# A nanobody against an acidic surface of a TfoX-like protein

The surface covered by this nanobody was a largely helical patch of a TfoX-like protein from Solirubrobacter, rich in aspartate and glutamate and bordered by short loops. Structures and effects on binding were all computed rather than measured, from a model's assessment of each predicted interface.

Target sequence: MAYDERVAERVRELIAVRPDVVEKRMFGGLGWMLRGNMAVGAMSTGGLLVRVEPEEVEALIREPHVGTFGREGSKPMKGFVVVEPDGLSEAEFADWVDRGCDRALSLPAK

Starting nanobody: QVQLVESGGGLVQVGGSLRLSCVVSGSIFSTRPVGWYRQAPGKRREMVADISRRGRAYYAGSVKGRFTISRDNAKKTSYLQMNNVKPEDTGVYYCRLLHRDDYWGQGTQVTVSS

Predicted starting complex, target first:
């Protein structure tokens, strides 16, 4: 399975109101792009990929449901975290999606 | 230093309405989603509603259509409007700032009587 369908549906419900959102299949998941920049993703592992400020990653991964993004044995990608949706309330999940979208929109369009 | 103070609890008749408030000391309020929970005697604390920073509201099935959660970031306050209350709504109601670091209020008792 290329991505977790339940996570993807939850993201779609939240992101549907935004103009110019592009869904894009990616290696290991499904991404949502805003103006050419990835905002969030539904991973095949069931995680929610969230674009964040690169400087925030170290602090955010201290949270019990938040980890780094990247292949095992490689340097983690800066500017992203993976959030485990299990244990998040609906409002918490929505806030993570909004964070990713806000960060993507803060970047120059591609 | 972060304090959450619930108010507005009390006795309410079946079918009636009650509005709870949660006032939060500090600017952290606007950076966090807010949850409202309740705990009946002998039962686990359960979330009844939560609201994102941007105002997206979500409800447990047992209260959907009857309760309304809202927030006013300028007043650092979240509200839980409880309408058409039922006996099973009896319990202590707590507000919480979501995310990490368990910031909880002291609770306010709601008792639904016939």
């Amino acid at each position: 399975m290329a991505y977790d369908e339940r996570v993807a549906e939850r993201v779609r419900e939240l992101i549907a109101v935004r103009p110019d959102v592009v869904e894009k299949r990616m290696f290991g998941g499904l991404g949502w792009m805003l103006r050419g920049n990835m905002a969030v993703g539904a991973m095949s592992t069931g995680g929610l990929l969230v674009r964040v400020e690169p400087e925030e990653v170290e602090a955010l991964i201290r949270e019990p449901h938040v980890g780094t993004f990247g292949r095992e044995g490689s340097k983690p990608m800066k500017g992203f975290v993976v959030v485990e949706p299990d244990g998040l309330s609906e409002a918490e999940f929505a806030d993570w999606v909004d964070r990713g979208c806000d960060r993507a929109l803060s970047l120059p369009a591609k | 230093q972060v304090q959450l103070v619930e108010s507005g609890g009390g006795l309410v008749q079946v079918g009636g309405s009650l509005r709870l408030s949660c006032v939060v000391s500090g600017s952290i309020f606007s950076t966090r989603p807010v949850g409202w929970y309740r705990q009946a005697p002998g039962k686990r604390r359960e979330m009844v509603a939560d609201i994102s920073r941007r105002g997206r509201a979500y409800y447990a099935g047992s209260v959907k259509g009857r309760f309304t959660i809202s927030r006013d970031n300028a007043k650092k306050t979240s509200y839980l409007q409880m309408n058409n209350v039922k006996p099973e709504d009896t319990g202590v109601y707590y507000c919480r700032l979501l995310h990490r670091d368990d910031y909880w209020g002291q609770g306010t008792q709601v008792t639904v009587s016939s």

Residues are numbered sequentially along each chain, without an antibody numbering scheme. Mutations were made in the binder, and each variant was built on and compared with the baseline, the best design up to that point.

## 1. Pro33 to Phe and Tyr58 to Asn

Together, Pro33 to Phe and Tyr58 to Asn were predicted to impair binding severely. Pro33, in CDR1, had rested against target Ala91 and Asp95, and Tyr58, in CDR2, had covered target Glu90, Ala91 and Ala94. The variant could not be placed reliably, and either the added bulk or the lost ring might have been responsible.

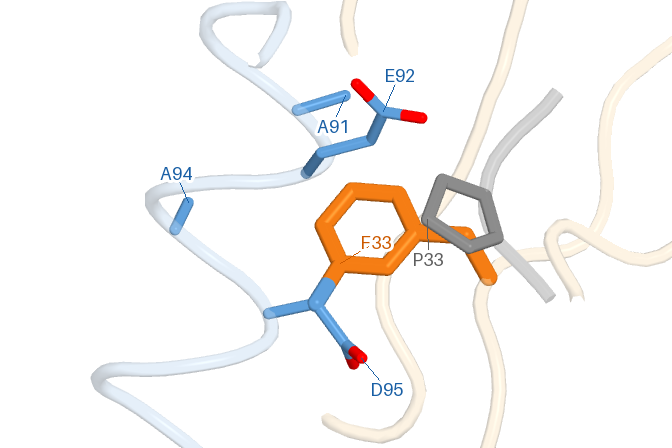
Pro33 to Phe near target Ala91, Glu92, Ala94 and Asp95, with the old side chain gray, the new one orange and target residues blue. The close-ups each come from a single predicted structure, whose polar contacts are dashed; some don't hold up in repeat predictions, and the text doesn't count them.

## 2. Pro33 to Ile and Arg53 to Lys

With Pro33 to Ile and Arg53 to Lys in place, predicted engagement was far worse than the baseline's. Arg53, in CDR2, had formed a salt bridge with target Asp95. Lysine kept the charge, while isoleucine introduced a branched side chain where proline had met Ala91. No dependable pose emerged, and the two effects could not be separated.

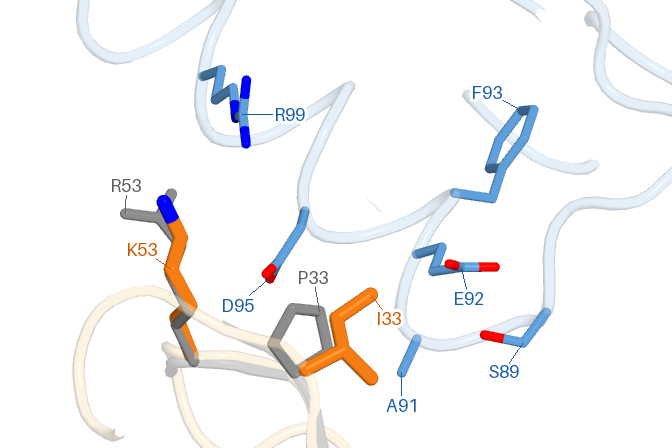
Pro33 to Ile and Arg53 to Lys, laid onto the earlier pose near target Ala91, Glu92, Asp95 and Arg99.

## 3. Tyr58 to Leu

For this binder, Tyr58 to Leu was expected to hinder binding greatly. The complex became too uncertain to assign contacts. Leucine was hydrophobic, but probably could not replace a flat ring lying across target Glu90, Ala91 and Ala94.

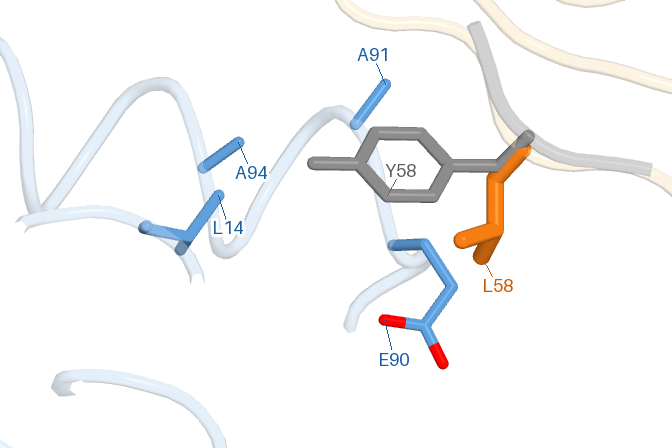
Tyr58 to Leu, laid onto the earlier pose near target Leu14, Glu90, Ala91 and Ala94.

## 4. His99 to Tyr

The His99 to Tyr variant was judged worse than the baseline in predicted binding. His99, in CDR3, had hydrogen-bonded to target Glu92 through its backbone. Tyrosine could in principle have done the same, but no reliable pose was found, so the cause remained unclear.

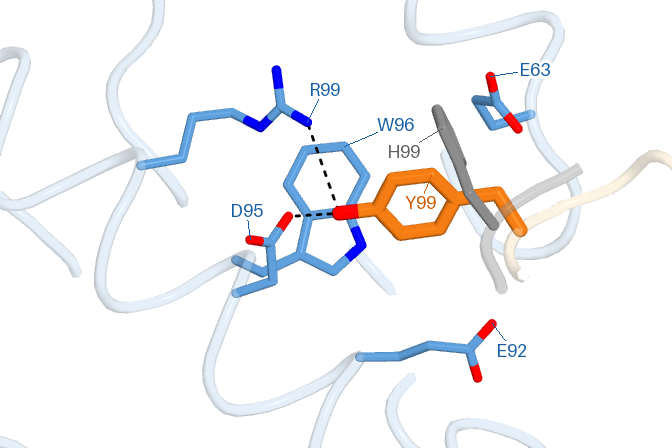
His99 to Tyr near target Glu63, Glu92, Asp95, Trp96 and Arg99.

## 5. Arg32 to Leu and Arg100 to Gln

In the modelled complex, the variant combining Arg32 to Leu and Arg100 to Gln bound far less favorably. Arg32, in CDR1, had lacked a stable partner, while Arg100, in CDR3, had leaned on target Glu63. Removing positive charge near an acidic surface might have mattered, but the uncertain pose offered no test of this.

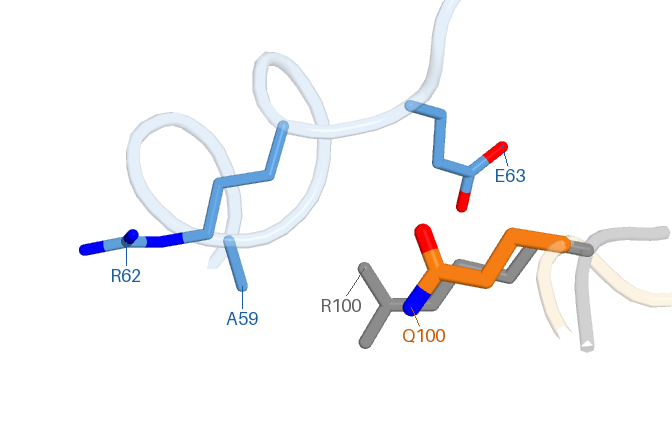
Arg100 to Gln, laid onto the earlier pose near target Ala59, Arg62 and Glu63.

## 6. Arg53 to Ile and Leu98 to Pro

Arg53 to Ile with Leu98 to Pro gave a probable improvement in predicted binding. Ile53 gave up the salt bridge to target Asp95 but still packed against it and added a backbone hydrogen bond. It also removed a positive charge from beside target Arg99. Pro98, in CDR3, touched target Glu92 as leucine had.

Elsewhere, Pro33 lost contact with target Asp95, His99 lost its bond to Glu92, and Arg100 no longer packed against Glu63. Reduced repulsion or a stiffer CDR3 could have outweighed these losses, though neither mutation could be credited alone. Both entered the baseline.

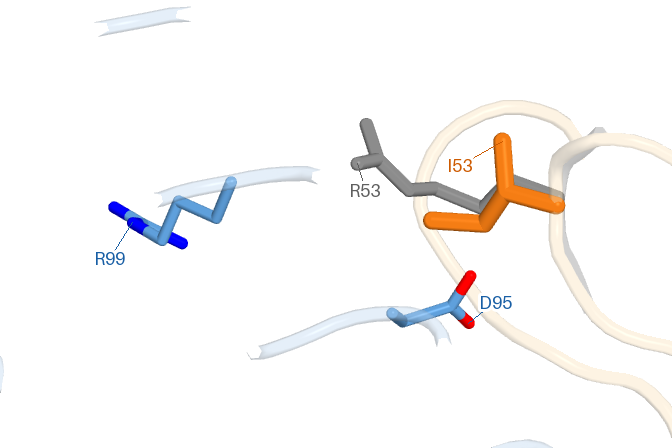
Arg53 to Ile near target Asp95 and Arg99.

## 7. Arg32 to Leu

With Arg32 to Leu alone, the target was predicted to be engaged far less well. Arg32 had made no persistent target contact and the variant had no trustworthy pose, so contacts did not explain the loss. This mutation might also have sufficed to account for variant 5.

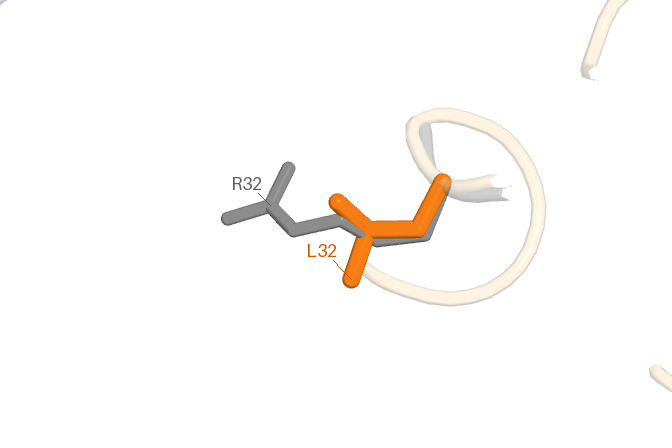
Arg32 to Leu, laid onto the earlier pose, with no target residue close enough to draw.

## 8. Arg54 to His

Arg54 to His strongly hindered computed binding. Arg54, in CDR2, had formed salt bridges with target Asp98 and Asp102, despite lying near target Arg18. The shorter, mostly neutral histidine only packed against Asp98. Pro33 and Arg100 regained their packing on target Asp95 and Glu63, respectively, which apparently did not make up for the missing salt bridges.

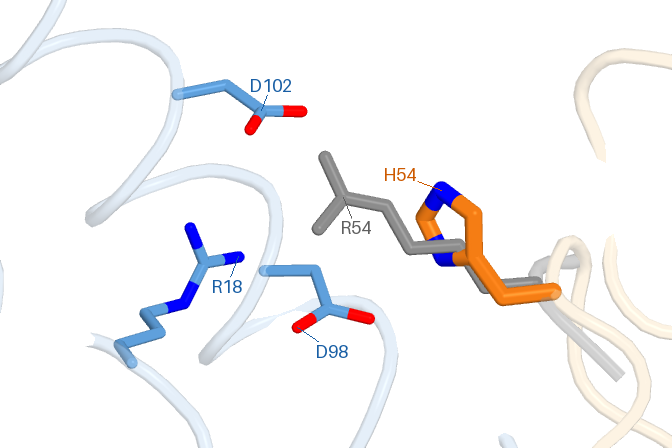
Arg54 to His near target Arg18, Asp98 and Asp102.

## 9. Thr31 to Leu

The Thr31 to Leu variant was judged equivalent to the baseline in predicted binding. Neither side chain at this CDR1 position touched the target consistently, so the extra hydrophobic surface presumably had nothing to cover. Thr31 was kept.

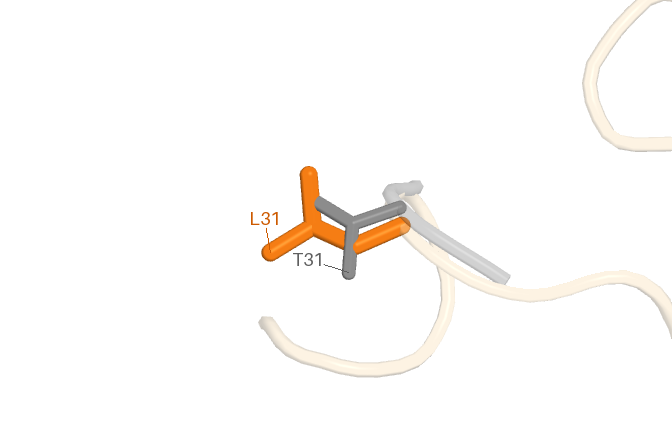
Thr31 to Leu, with no target residue close enough to draw.

## 10. Arg100 to Tyr

In the model, the Arg100 to Tyr variant bound about as favorably as the baseline. Arginine had packed against target Arg62 and hydrogen-bonded to Glu63 through its own backbone, whereas tyrosine packed against Glu63. The even exchange suggested that charge was dispensable here. Arg100 was retained.

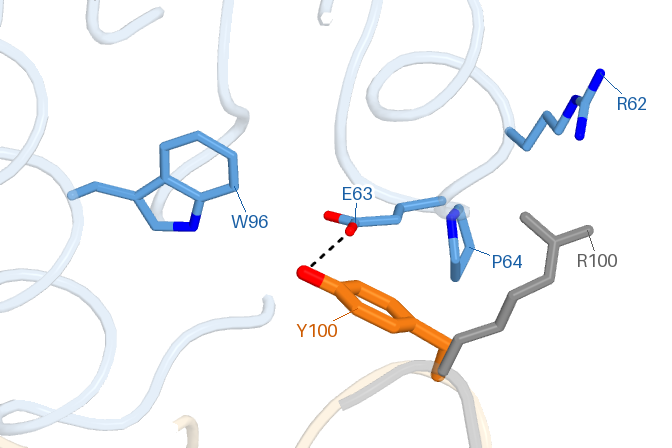
Arg100 to Tyr near target Arg62, Glu63, Pro64 and Trp96.

## 11. Tyr58 to Asn

Tyr58 to Asn, now by itself, caused a large predicted impairment. Tyrosine had covered target Glu90 and Ala91, and with the small, polar asparagine no convincing pose remained. As with leucine, loss of the aromatic face was the likely cause.

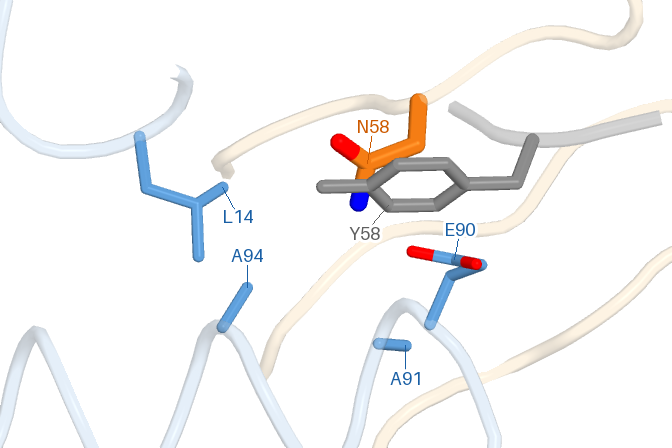
Tyr58 to Asn near target Leu14, Glu90, Ala91 and Ala94.

## 12. Tyr58 to Phe

With Tyr58 to Phe in place, modelled engagement was better than the baseline's. Phenylalanine kept the contacts with target Glu90 and Ala91 and also reached Leu14 and Ala94. Without its hydroxyl, the ring seemed to settle more fully onto this mostly nonpolar patch. Phe58 was carried forward.

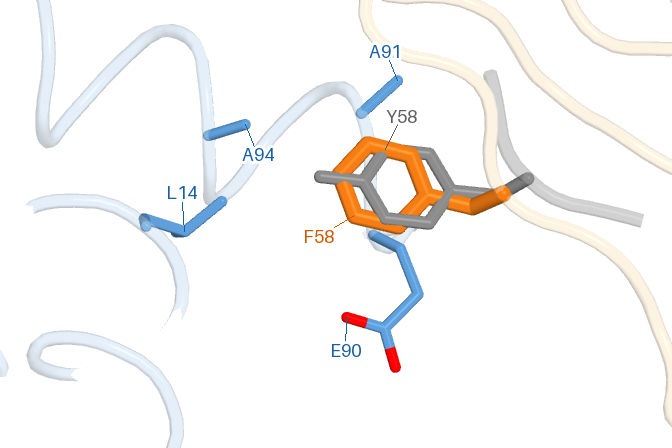
Tyr58 to Phe near target Leu14, Glu90, Ala91 and Ala94.

## 13. Pro33 to Ala

Pro33 to Ala was predicted to help binding. Alanine touched target Ala91 and Glu92 just as proline had, but new salt bridges appeared elsewhere: binder Arg32 with target Glu63, and binder Arg96, in CDR3, with target Glu92. A smaller, less constrained residue may have let the loops adjust. Ala33 joined the baseline.

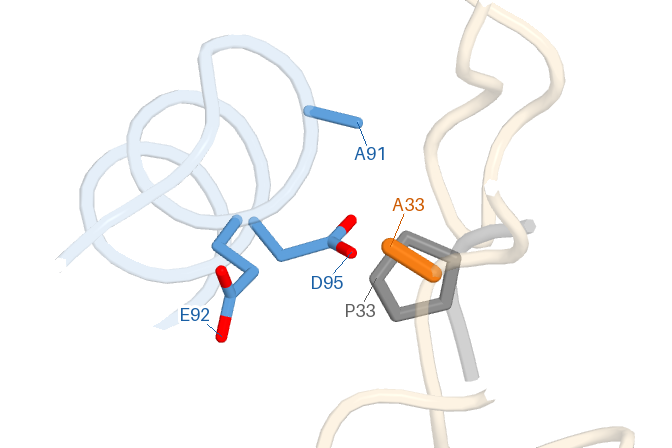
Pro33 to Ala near target Ala91, Glu92 and Asp95.

## 14. Ala33 to His and Arg54 to Lys

The variant carrying Ala33 to His and Arg54 to Lys was judged far worse in computed binding. Lys54 preserved arginine's contacts, including the salt bridge to target Asp102, and His33 added a hydrogen bond to target Ser89. However, the Arg32 and Arg96 salt bridges disappeared, as did the packing of Pro98 on target Glu92. Crowding by histidine was plausible, but a cost from lysine could not be excluded.

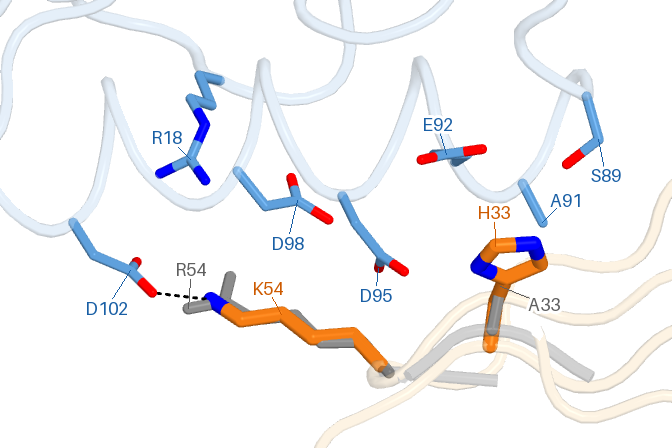
Arg54 to Lys and Ala33 to His near target Ser89, Ala91, Glu92, Asp98 and Asp102.

## 15. Ile53 to Arg and Pro98 to Met

In the predicted complex, the variant with Ile53 to Arg and Pro98 to Met bound about as favorably as the baseline. Arg53 restored the salt bridge to target Asp95, along with the unfavorable proximity to Arg99, and Met98 kept contact with target Glu92.

Binder His99 regained contact with Glu92, and framework Met47 with target Ser89. Meanwhile, the Arg32 and Arg96 salt bridges were lost, and Arg100 no longer packed against target Arg62. Gains and losses appeared to cancel, and the baseline stood.

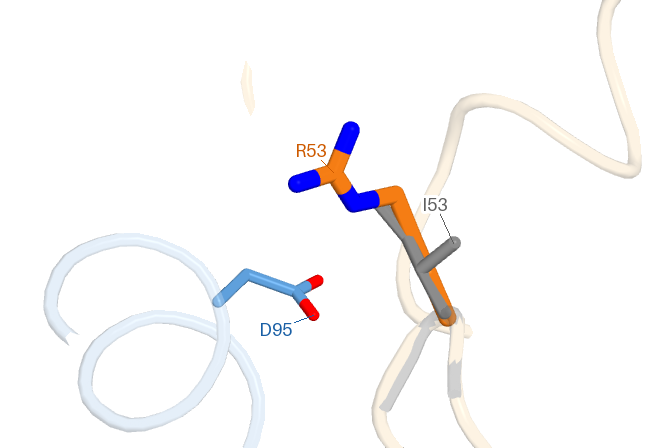
Ile53 to Arg near target Asp95.

## 16. Arg32 to Ser

Arg32 to Ser made no appreciable difference to predicted binding and was not adopted. Serine only grazed target Asp95. The salt bridge to target Glu63 vanished, as did that between binder Arg96 and target Glu92, so neither seemed essential. Lost charge alone was therefore an unlikely explanation for the earlier leucine result. This position may instead have preferred a polar residue.

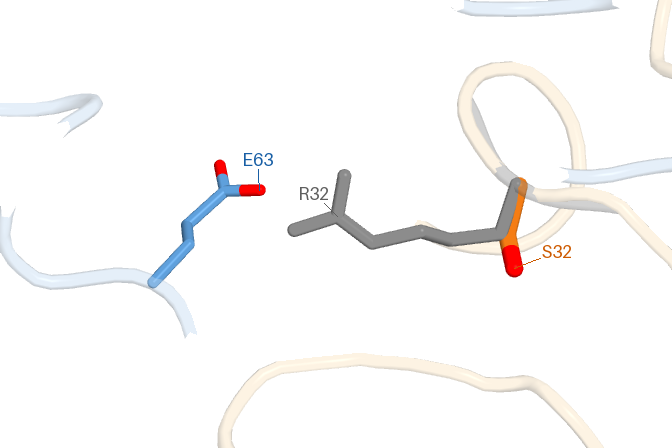
Arg32 to Ser near target Glu63.

## 17. Arg54 to His

With Arg54 to His on this later baseline, predicted engagement was worse. Histidine still packed against target Asp98 and gained a hydrogen bond to Asp95, but lost the salt bridge to Asp102. The Arg32 and Arg96 salt bridges and the packing of Arg100 on target Arg62 also went. Both histidine variants thus pointed to a need for reach and positive charge here.

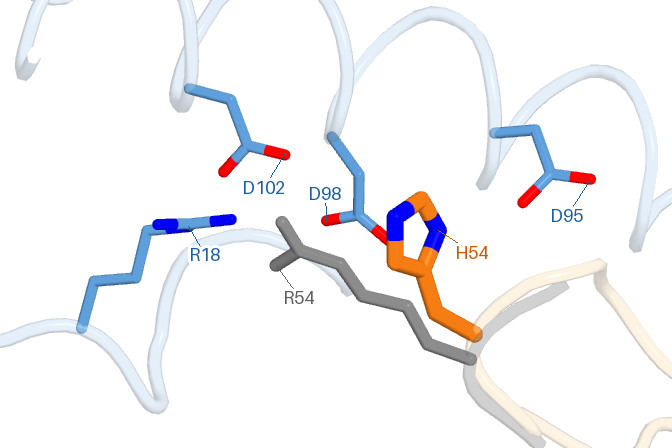
Arg54 to His near target Arg18, Asp95, Asp98 and Asp102.

## What the predictions favored on this target

The best design was variant 13, carrying Pro33 to Ala, Arg53 to Ile, Tyr58 to Phe and Leu98 to Pro. Its predicted binding was far better than that of the start, although the modelled interface was only moderately confident.

Final nanobody: QVQLVESGGGLVQVGGSLRLSCVVSGSIFSTRAVGWYRQAPGKRREMVADISIRGRAFYAGSVKGRFTISRDNAKKTSYLQMNNVKPEDTGVYYCRLPHRDDYWGQGTQVTVSS

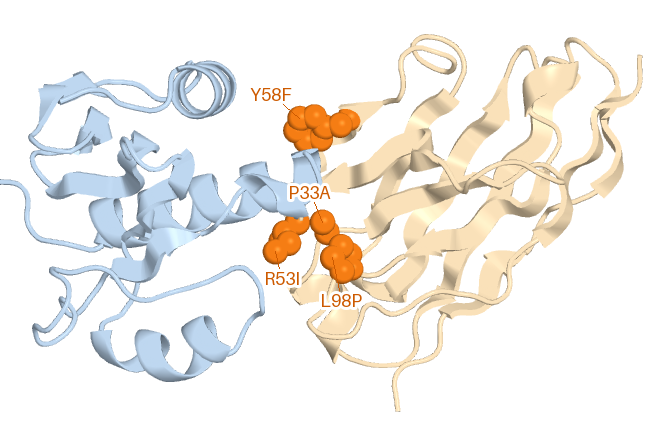
The final complex, with the target pale blue, the binder pale orange and side chains differing from the start as orange spheres.

CDR2 carried much of the interface. The predictions favored an aromatic ring at binder position 58, preferably phenylalanine, over target Leu14, Glu90, Ala91 and Ala94, and arginine at 54, reaching target Asp98 and Asp102. Binder Asp50 hydrogen-bonded to target Ser89 and the Ala91 backbone, Ser52 packed against Ala91, and Arg56 engaged Leu14, but these positions were never varied.

Position 33 was best served by a small alanine against target Ala91 and Glu92. Ile53 and Pro98 were favored as a pair, although Arg53 with Met98 later did as well. Positions 31 and 100 tolerated the single substitutions tested there.

The predictions argued against leucine or asparagine at 58, histidine at 54, leucine at 32 and tyrosine at 99. Larger residues at 33 were also suspect, though tested only alongside other mutations. Despite the target's acidity, only some salt bridges appeared to matter, and the models favored a well-placed charge at 54 combined with close packing around target Ala91.